# A minibinder on the helices and loops of a pentacotripeptide-repeat region

The surface this binder covers is made of neighbouring helices and the loops that follow them, with hydrophobic side chains lying beside acidic ones. It belongs to the pentacotripeptide-repeat region of a PRORP domain-containing protein from the grasses (Poaceae). The 76-residue minibinder meets it with its first helix, a short loop and its second helix. All structures and binding changes described here are computational predictions, and none has been confirmed by measurement.

Target sequence: MEDAMAVKEAMAKKGISPNVRTYNCLITGFSRNGDWRSASGLLDEMKEKGIVADVVTYNVLIEALCCKGEVRKAVKLLDEMSKVGLVPNYLTYNTIIQGFCDKGNIKASYEIRTRMEKCRKRANVVMYNVLIKYFYRIGNVEEADDLLNEMLDKGLVPNGITYETIKKGMTEKGYVPDIR

Starting binder sequence: MSEEKFYALLALLFIISNFKNKKRLIKFLEREKEEEEDEDIKELLNALIEIVKSQKSIKEAIEKAKEEINKFMKNN

Modelled complex:
Amino acid sequence: MEDAMAVKEAMAKKGISPNVRTYNCLITGFSRNGDWRSASGLLDEMKEKGIVADVVTYNVLIEALCCKGEVRKAVKLLDEMSKVGLVPNYLTYNTIIQGFCDKGNIKASYEIRTRMEKCRKRANVVMYNVLIKYFYRIGNVEEADDLLNEMLDKGLVPNGITYETIKKGMTEKGYVPDIR
Amino acid sequence: MSEEKFYALLALLFIISNFKNKKRLIKFLEREKEEEEDEDIKELLNALIEIVKSQKSIKEAIEKAKEEINKFMKNN
Repeated sequence: MEDAMAVKEAMAKKGISPNVRTYNCLITGFSRNGDWRSASGLLDEMKEKGIVADVVTYNVLIEALCCKGEVRKAVKLLDEMSKVGLVPNYLTYNTIIQGFCDKGNIKASYEIRTRMEKCRKRANVVMYNVLIKYFYRIGNVEEADDLLNEMLDKGLVPNGITYETIKKGMTEKGYVPDIR
Repeated sequence: MSEEKFYALLALLFIISNFKNKKRLIKFLEREKEEEEDEDIKELLNALIEIVKSQKSIKEAIEKAKEEINKFMKNN
């Protein structure tokens, strides 16, 4: 982190103005170090300098809030994206869905999925992998199986992460599904 | 066989059994074959791909694929 601030200071010394990429790198660095107060302060600085935050800016902050367990605040940033005319992407929604799963709030995860689908972003393999992993983790293998069937019924093709998630869930829980 | 290999084959049986479309099942199997490091399992996946391609219905493809996996498990 101090190397990133040093780069920003060196840029200013040479008369080079920071751009959105500079701020995104700094925000990412502070967020990964758990210093999200500094990361949030950089967002405020961007606004004051007229540097327009983009989807990457918001996704970094949303990820940081979700990792900290403050998922309701991440939803507020999701709402702010819409107000400023930014379109959340699959990473935006899947990060928040993962955050609610990590908090054990599956109802809120499904509400975010519904919201994503209303914005014409169909649930994808990544979202299903997040949900399947959650249900294996809590021992609800029946729901994990139902989600796999739902994914396949929608024409999605499981990927290597899907397979590893299911294999790990079976190994760790000793689960042998009813194969028909 | 190792416990890890056993659960890998169970996961494969489970995933295959839920497919509704031959083309998508083949795509899944080909993707898994590309990433597989165990030569015995890679050979099994290759055999499964050929079995699924040879069947007209997804139901028959799954049944024969399950038989092949079960045979592999008994022989190893």

Each mutant is made from the running best, initially the starting design, and compared with it. Replacements are always in the binder.

## The binder's loop and second helix

Given Lys20Tyr, the mutant is expected to fall short of the running best in binding the target. Lys20, in the binder's loop, forms a salt bridge with target Asp153. Tyrosine has no positive charge to offer that carboxylate, which may account for the loss, though its own position cannot be modelled reliably. Lysine stays.

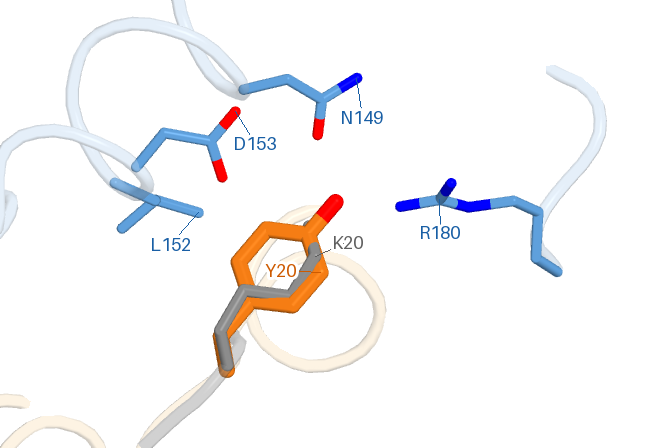
Lys20Tyr near target Asn149, Leu152, Asp153 and Arg180, with the old side chain in gray, the new one in orange and target residues in blue. Here and below, any dashes link polar atoms that lie close in one sampled model; only those that persist from model to model count as bonds in the text.

What Arg31Glu does to predicted binding is improve it. Arg31, on the binder's second helix, hydrogen-bonds to the backbone of target Pro158 and rests against target Asn159. The glutamate makes no lasting contact with the target, while elsewhere binder Asn18 gains packing against target Leu148. The local contacts do not explain the gain, although a small shift in how the binder sits might. Arg31Glu is carried forward.

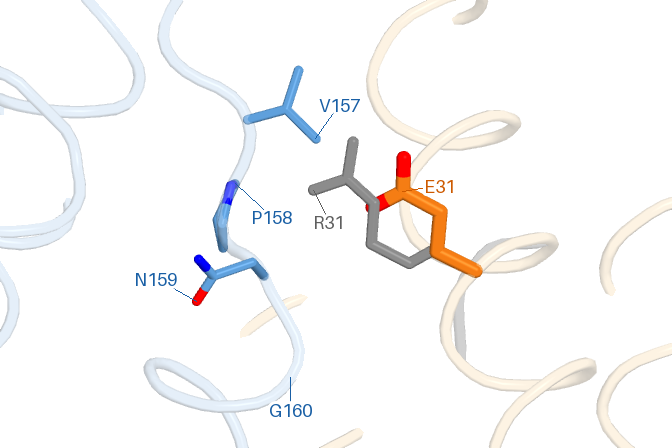
Arg31Glu beside target Val157, Pro158, Asn159 and Gly160.

## The face of the first helix

With Ala8Leu in place, the binder is predicted to underperform the running best by a wide margin. Binder Ala8 lies close enough to target Tyr163 to hydrogen-bond to it through its backbone. The mutant has no dependable bound arrangement, perhaps because leucine needs more room than this close approach allows.

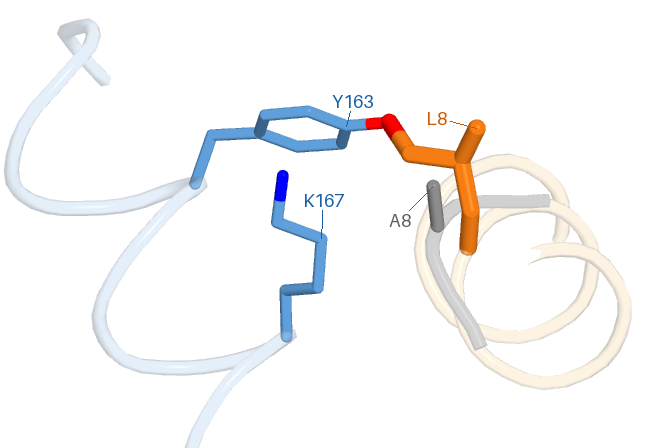
Ala8Leu with target Tyr163 and Lys167.

Given Leu12Trp, binding is expected to fall far short of the running best. Binder Leu12 only grazes target Tyr163, and the tryptophan cannot be placed with confidence. So slight a contact does not explain so large a loss, a reminder that a residue at the rim is not necessarily free to change.

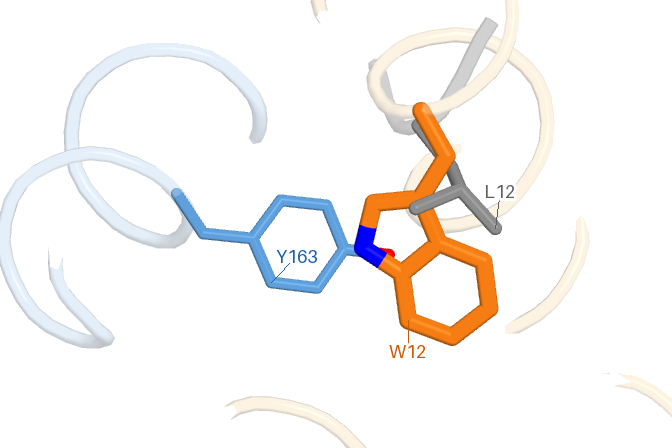
Leu12Trp laid onto the earlier design's pose, next to target Tyr163.

What Phe14Ala does to modelled binding is reduce it sharply. The ring of binder Phe14 reaches target Asp145, Leu148, Ile166, Met170 and Pro177, a mostly hydrophobic patch with an acidic edge. With alanine, the docking becomes uncertain. A methyl group probably leaves this space unfilled while offering no polar interaction in return.

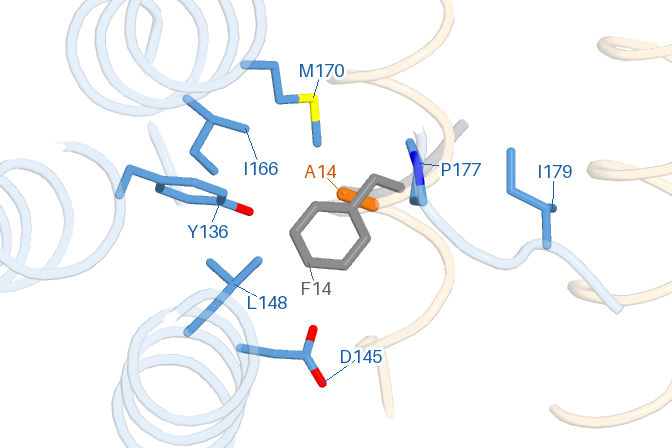
Phe14Ala among target residues including Asp145, Leu148, Ile166, Met170 and Pro177.

With Ala11Glu in place, the binder appears in the model to bind far more weakly than the running best. Binder Ala11 nestles against target Tyr163 and Lys167. Glutamate might seem a natural partner for that lysine, but no convincing complex emerges. The site is probably too tight for a longer side chain, and burying a charge would add to the cost.

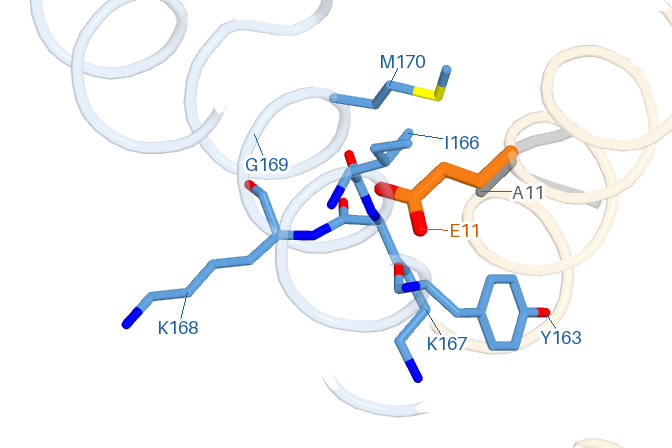
Ala11Glu overlaid on the earlier pose, with target Tyr163 and Ile166 through Met170.

Given Leu12Lys, the mutant is expected to bind much less well than the running best. A flexible, charged side chain replaces the leucine that brushes target Tyr163, and its contacts are left unresolved. Again the interface offers little explanation. Leucine may help support the binder's own fold, but that is conjecture.

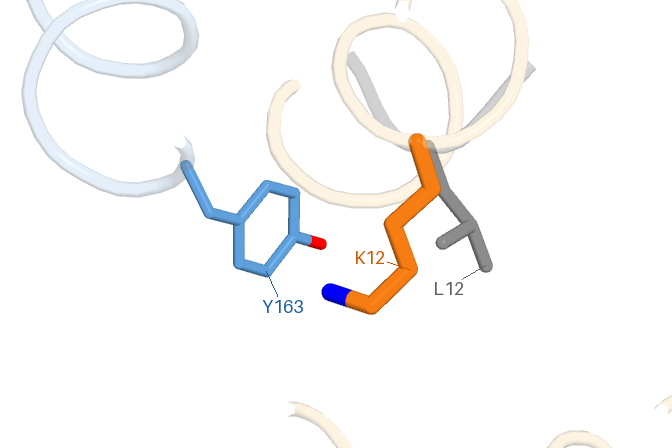
Leu12Lys superimposed on the earlier pose, beside target Tyr163.

## The flanks of the interface

The predicted effect of Tyr7Lys is to reduce binding greatly. Tyr7, early in the binder's first helix, lies against target Met170 and Thr171, whereas the lysine has no well-defined placement. Aromatic rings pair well with methionine, and a slender charged chain is probably a poor substitute for that broad surface.

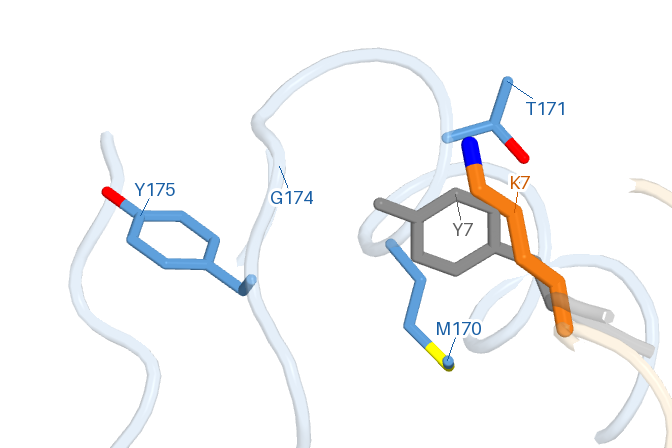
Tyr7Lys with target Met170, Thr171, Gly174 and Tyr175.

With Phe19Leu in place, the binder is computed to underperform the running best severely. From the binder's loop, Phe19 covers target Leu152 and Pro158. Leucine is also hydrophobic, yet the mutant yields no trustworthy bound structure. This suggests that the ring's reach and flat face matter, as they often do against proline.

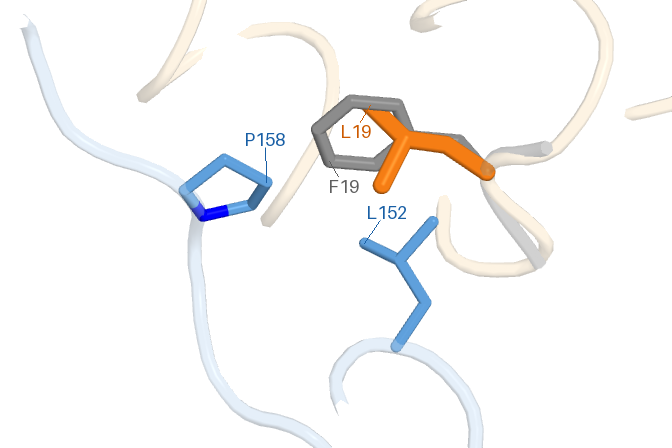
Phe19Leu laid onto the earlier pose, with target Leu152 and Pro158.

## Along the target helix bearing Tyr163 and Met170

Given Tyr7His/Leu12Ile, the mutant is expected to fall well short of the running best, a large loss in binding. The original residues meet target Met170 and Thr171 and, faintly, Tyr163, and neither new one can be located reliably. Histidine is smaller and more polar than tyrosine, and beta-branched isoleucine suits a helix less well than leucine. Either could contribute.

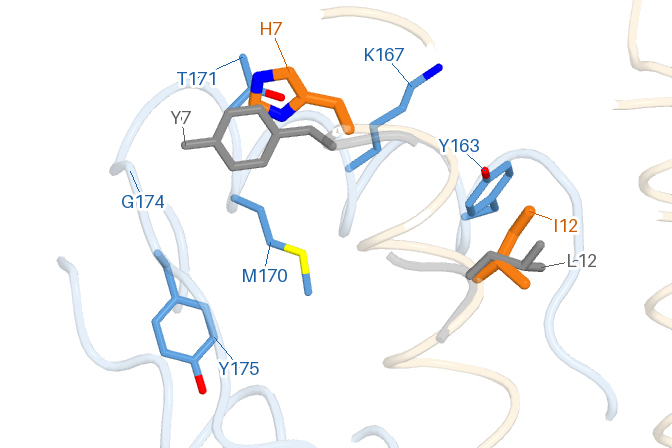
Tyr7His/Leu12Ile overlaid on the earlier pose, near target Tyr163, Lys167, Met170 and Thr171.

What Leu10Pro/Ala11Tyr does to predicted binding is cut it steeply. Binder Leu10 contacts target Met170, Val176 and Pro177, while binder Ala11 sits against target Tyr163 and Lys167. The mutant's fit to the target is undetermined. Proline tends to break a helix and tyrosine may crowd the alanine's site, but their effects cannot be separated here.

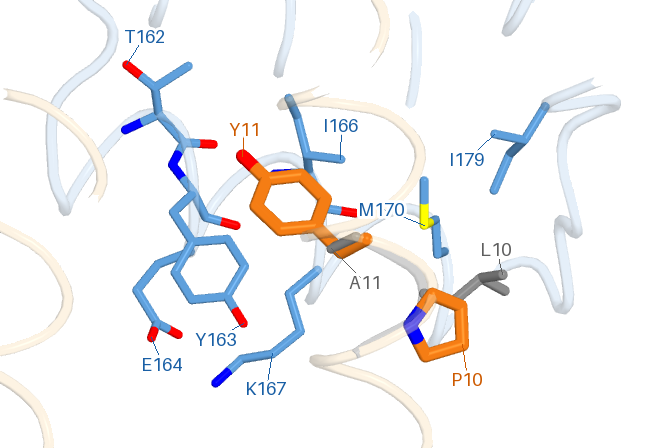
Leu10Pro/Ala11Tyr superimposed on the earlier pose, with target residues including Tyr163, Lys167, Met170 and Ile179.

With Ala8Tyr/Glu32Met in place, modelled binding drops far below that of the running best. Binder Ala8 makes its backbone hydrogen bond to target Tyr163, and Glu32, on the binder's second helix, leans on the same tyrosine and hydrogen-bonds to the backbone of target Gly160. Neither replacement finds a clear position. Added bulk at position 8 and the missing carboxylate at position 32 are both plausible causes.

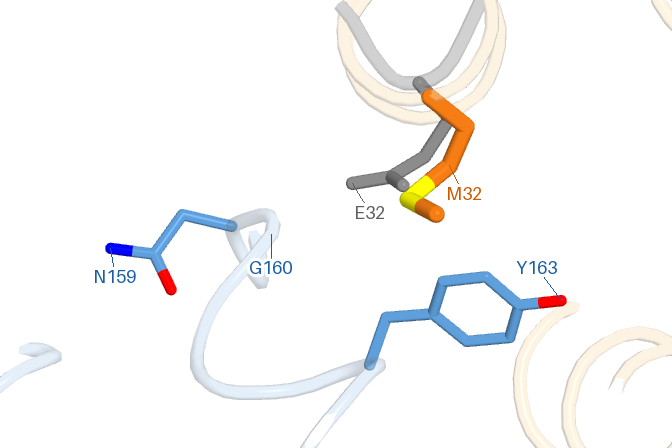
Glu32Met laid onto the earlier pose, beside target Asn159, Gly160 and Tyr163.

## The target loop around Gly155

Given Arg24His, the mutant is expected to surpass the running best in binding the target. Arg24, on the binder's second helix, touches target Gly155 and Val157 and hydrogen-bonds to the glycine's backbone. Histidine keeps the packing without the hydrogen bond, and binder Phe14 picks up a contact with target Ile179. A compact ring may cover this loop at less cost in flexibility than a long arginine. Arg24His joins Arg31Glu in the running best.

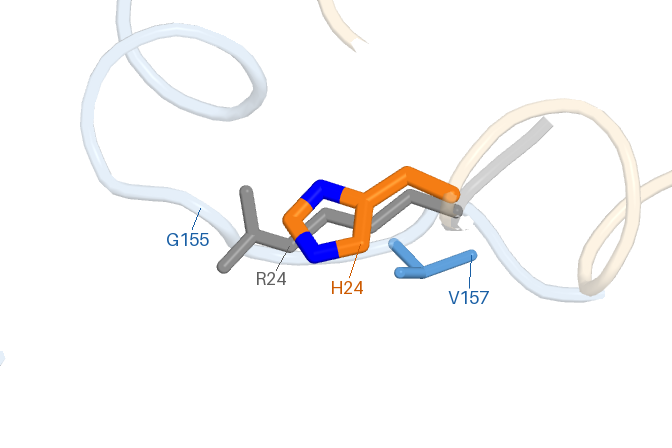
Arg24His against target Gly155 and Val157.

## The first helix and the loop that follows it

What Ala11Leu does to computed binding is reduce it drastically. Where binder Ala11 fits against target Tyr163 and Lys167, leucine gives no credible docked arrangement. Since an uncharged side chain fares poorly here just as glutamate does, size is the likelier common cause.

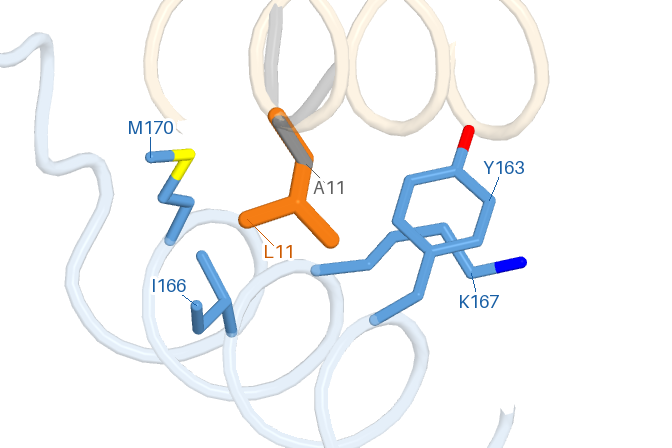
Ala11Leu overlaid on the earlier pose, with target Tyr163, Ile166, Lys167 and Met170.

With Ala11Leu/Phe19Ile in place, the binder is predicted to trail far behind the running best. This mutant puts leucine at the same close site and also removes the ring covering target Leu152 and Pro158, leaving the bound geometry in doubt. Ala11Leu alone brings a large loss, so little can be learned about isoleucine at position 19.

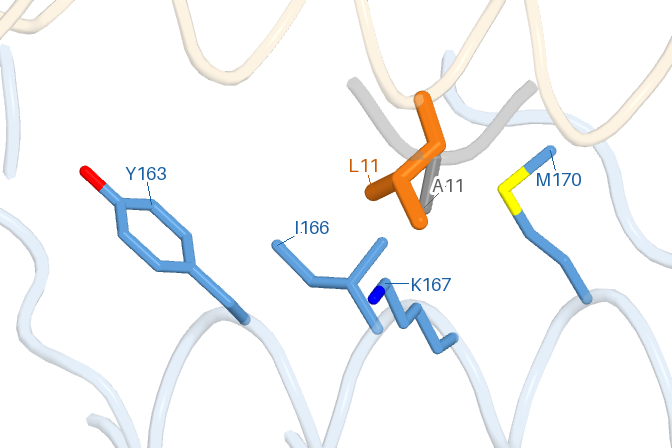
The Ala11Leu replacement amid target Tyr163, Ile166, Lys167 and Met170.

Given Phe14Gln/Asn18Lys, the mutant is expected to bind better than the running best. These positions lie about a turn apart on the binder's first helix. Gln14 gives up the phenylalanine's packing against target Leu148 and Ile166, retains that against Met170, Pro177 and Ile179, and hydrogen-bonds to target Asp145. Binder Asn18 touches target Leu148 and hydrogen-bonds to Asn149; the lysine in its place forms a salt bridge with target Asp145 and lies along Leu148, Asn149 and Leu152. Nearby, binder Ala11 gains contact with target Ile166, and binder Ile15 with target Pro158.

A reasonable inference is that target Asp145 is better served by polar partners than by an aromatic ring. Unlike alanine, glutamine also fills much of the space at position 14. Neither replacement is tested alone, so the credit belongs to the pair, and both are carried forward.

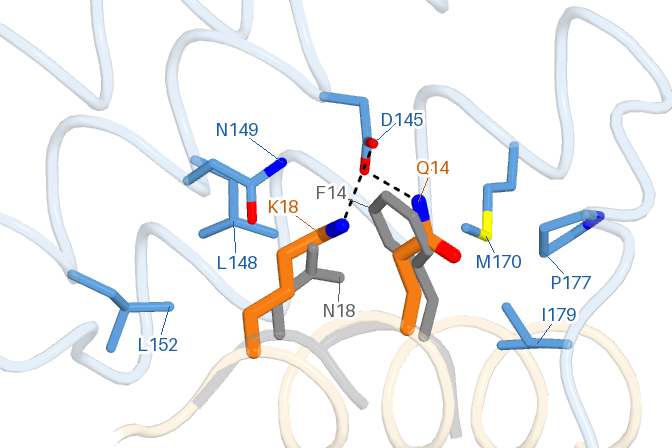
Phe14Gln/Asn18Lys with target Asp145, Leu148, Asn149, Leu152, Met170, Pro177 and Ile179.

What Tyr7Phe/Leu12Trp does to predicted binding is reduce it. Binder Phe7 keeps the tyrosine's contacts with target Met170, Thr171 and Gly174 and adds Val176. Binder Trp12 packs against target Tyr163, which leucine only skims. However, binder Glu32 loses its hydrogen bond to the backbone of target Gly160, possibly because the large ring disturbs the arrangement around Tyr163. The loss is milder than with Leu12Trp alone, but both the background and position 7 differ, so the reason is unclear. Neither replacement is kept.

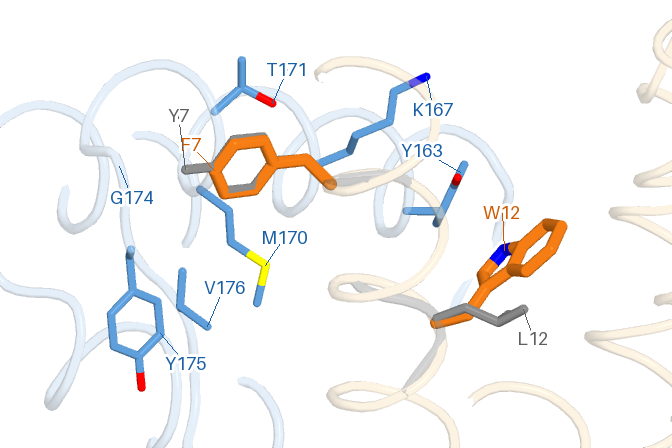
Tyr7Phe/Leu12Trp with target residues including Tyr163, Met170, Thr171, Gly174 and Val176.

## The whole interface

The best design overall carries Phe14Gln/Asn18Lys/Arg24His/Arg31Glu. It is predicted to bind far better than the starting design, and its interface is modelled with confidence.

Final binder sequence: MSEEKFYALLALLQIISKFKNKKHLIKFLEEEKEEEEDEDIKELLNALIEIVKSQKSIKEAIEKAKEEINKFMKNN

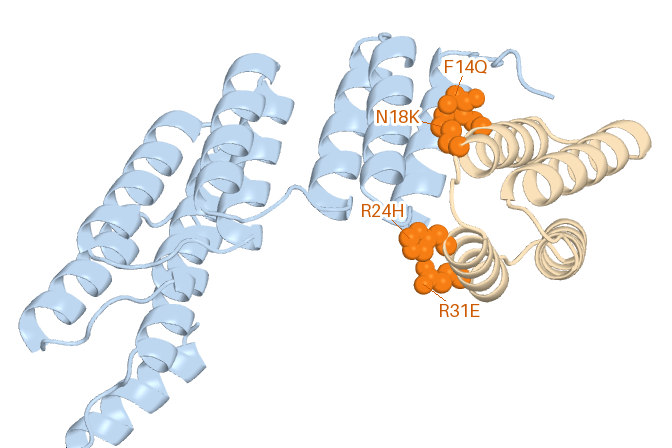
The final complex, with the target in pale blue, the binder in pale orange and the side chains that differ from the start as orange spheres.

The predictions favor a binder whose first helix lies close against target Tyr163 and Lys167, with alanines at binder positions 8 and 11. Around them, binder Leu10, Leu13 and Ile15 supply hydrophobic packing. Aromatic rings are preferred on the flanks, with binder Tyr7 against target Met170 and Thr171, and binder Phe19 against target Leu152 and Pro158.

They also favor partners for the target's acidic residues: binder Gln14 and Lys18 together for Asp145, and binder Lys20 for Asp153. On the binder's second helix, histidine at 24 and glutamate at 31 are preferred to arginine, even at the price of hydrogen bonds to the target backbone, while the bond from binder Glu32 to target Gly160 appears worth preserving.

The changes to avoid, by these predictions, are added bulk at binder positions 8 and 11, a cut to alanine at 14, and loss of the rings at 7 and 19 or the charge at 20. Proline within the first helix is suspect on general grounds, and binder Leu12 is best left alone, however little of the target it touches.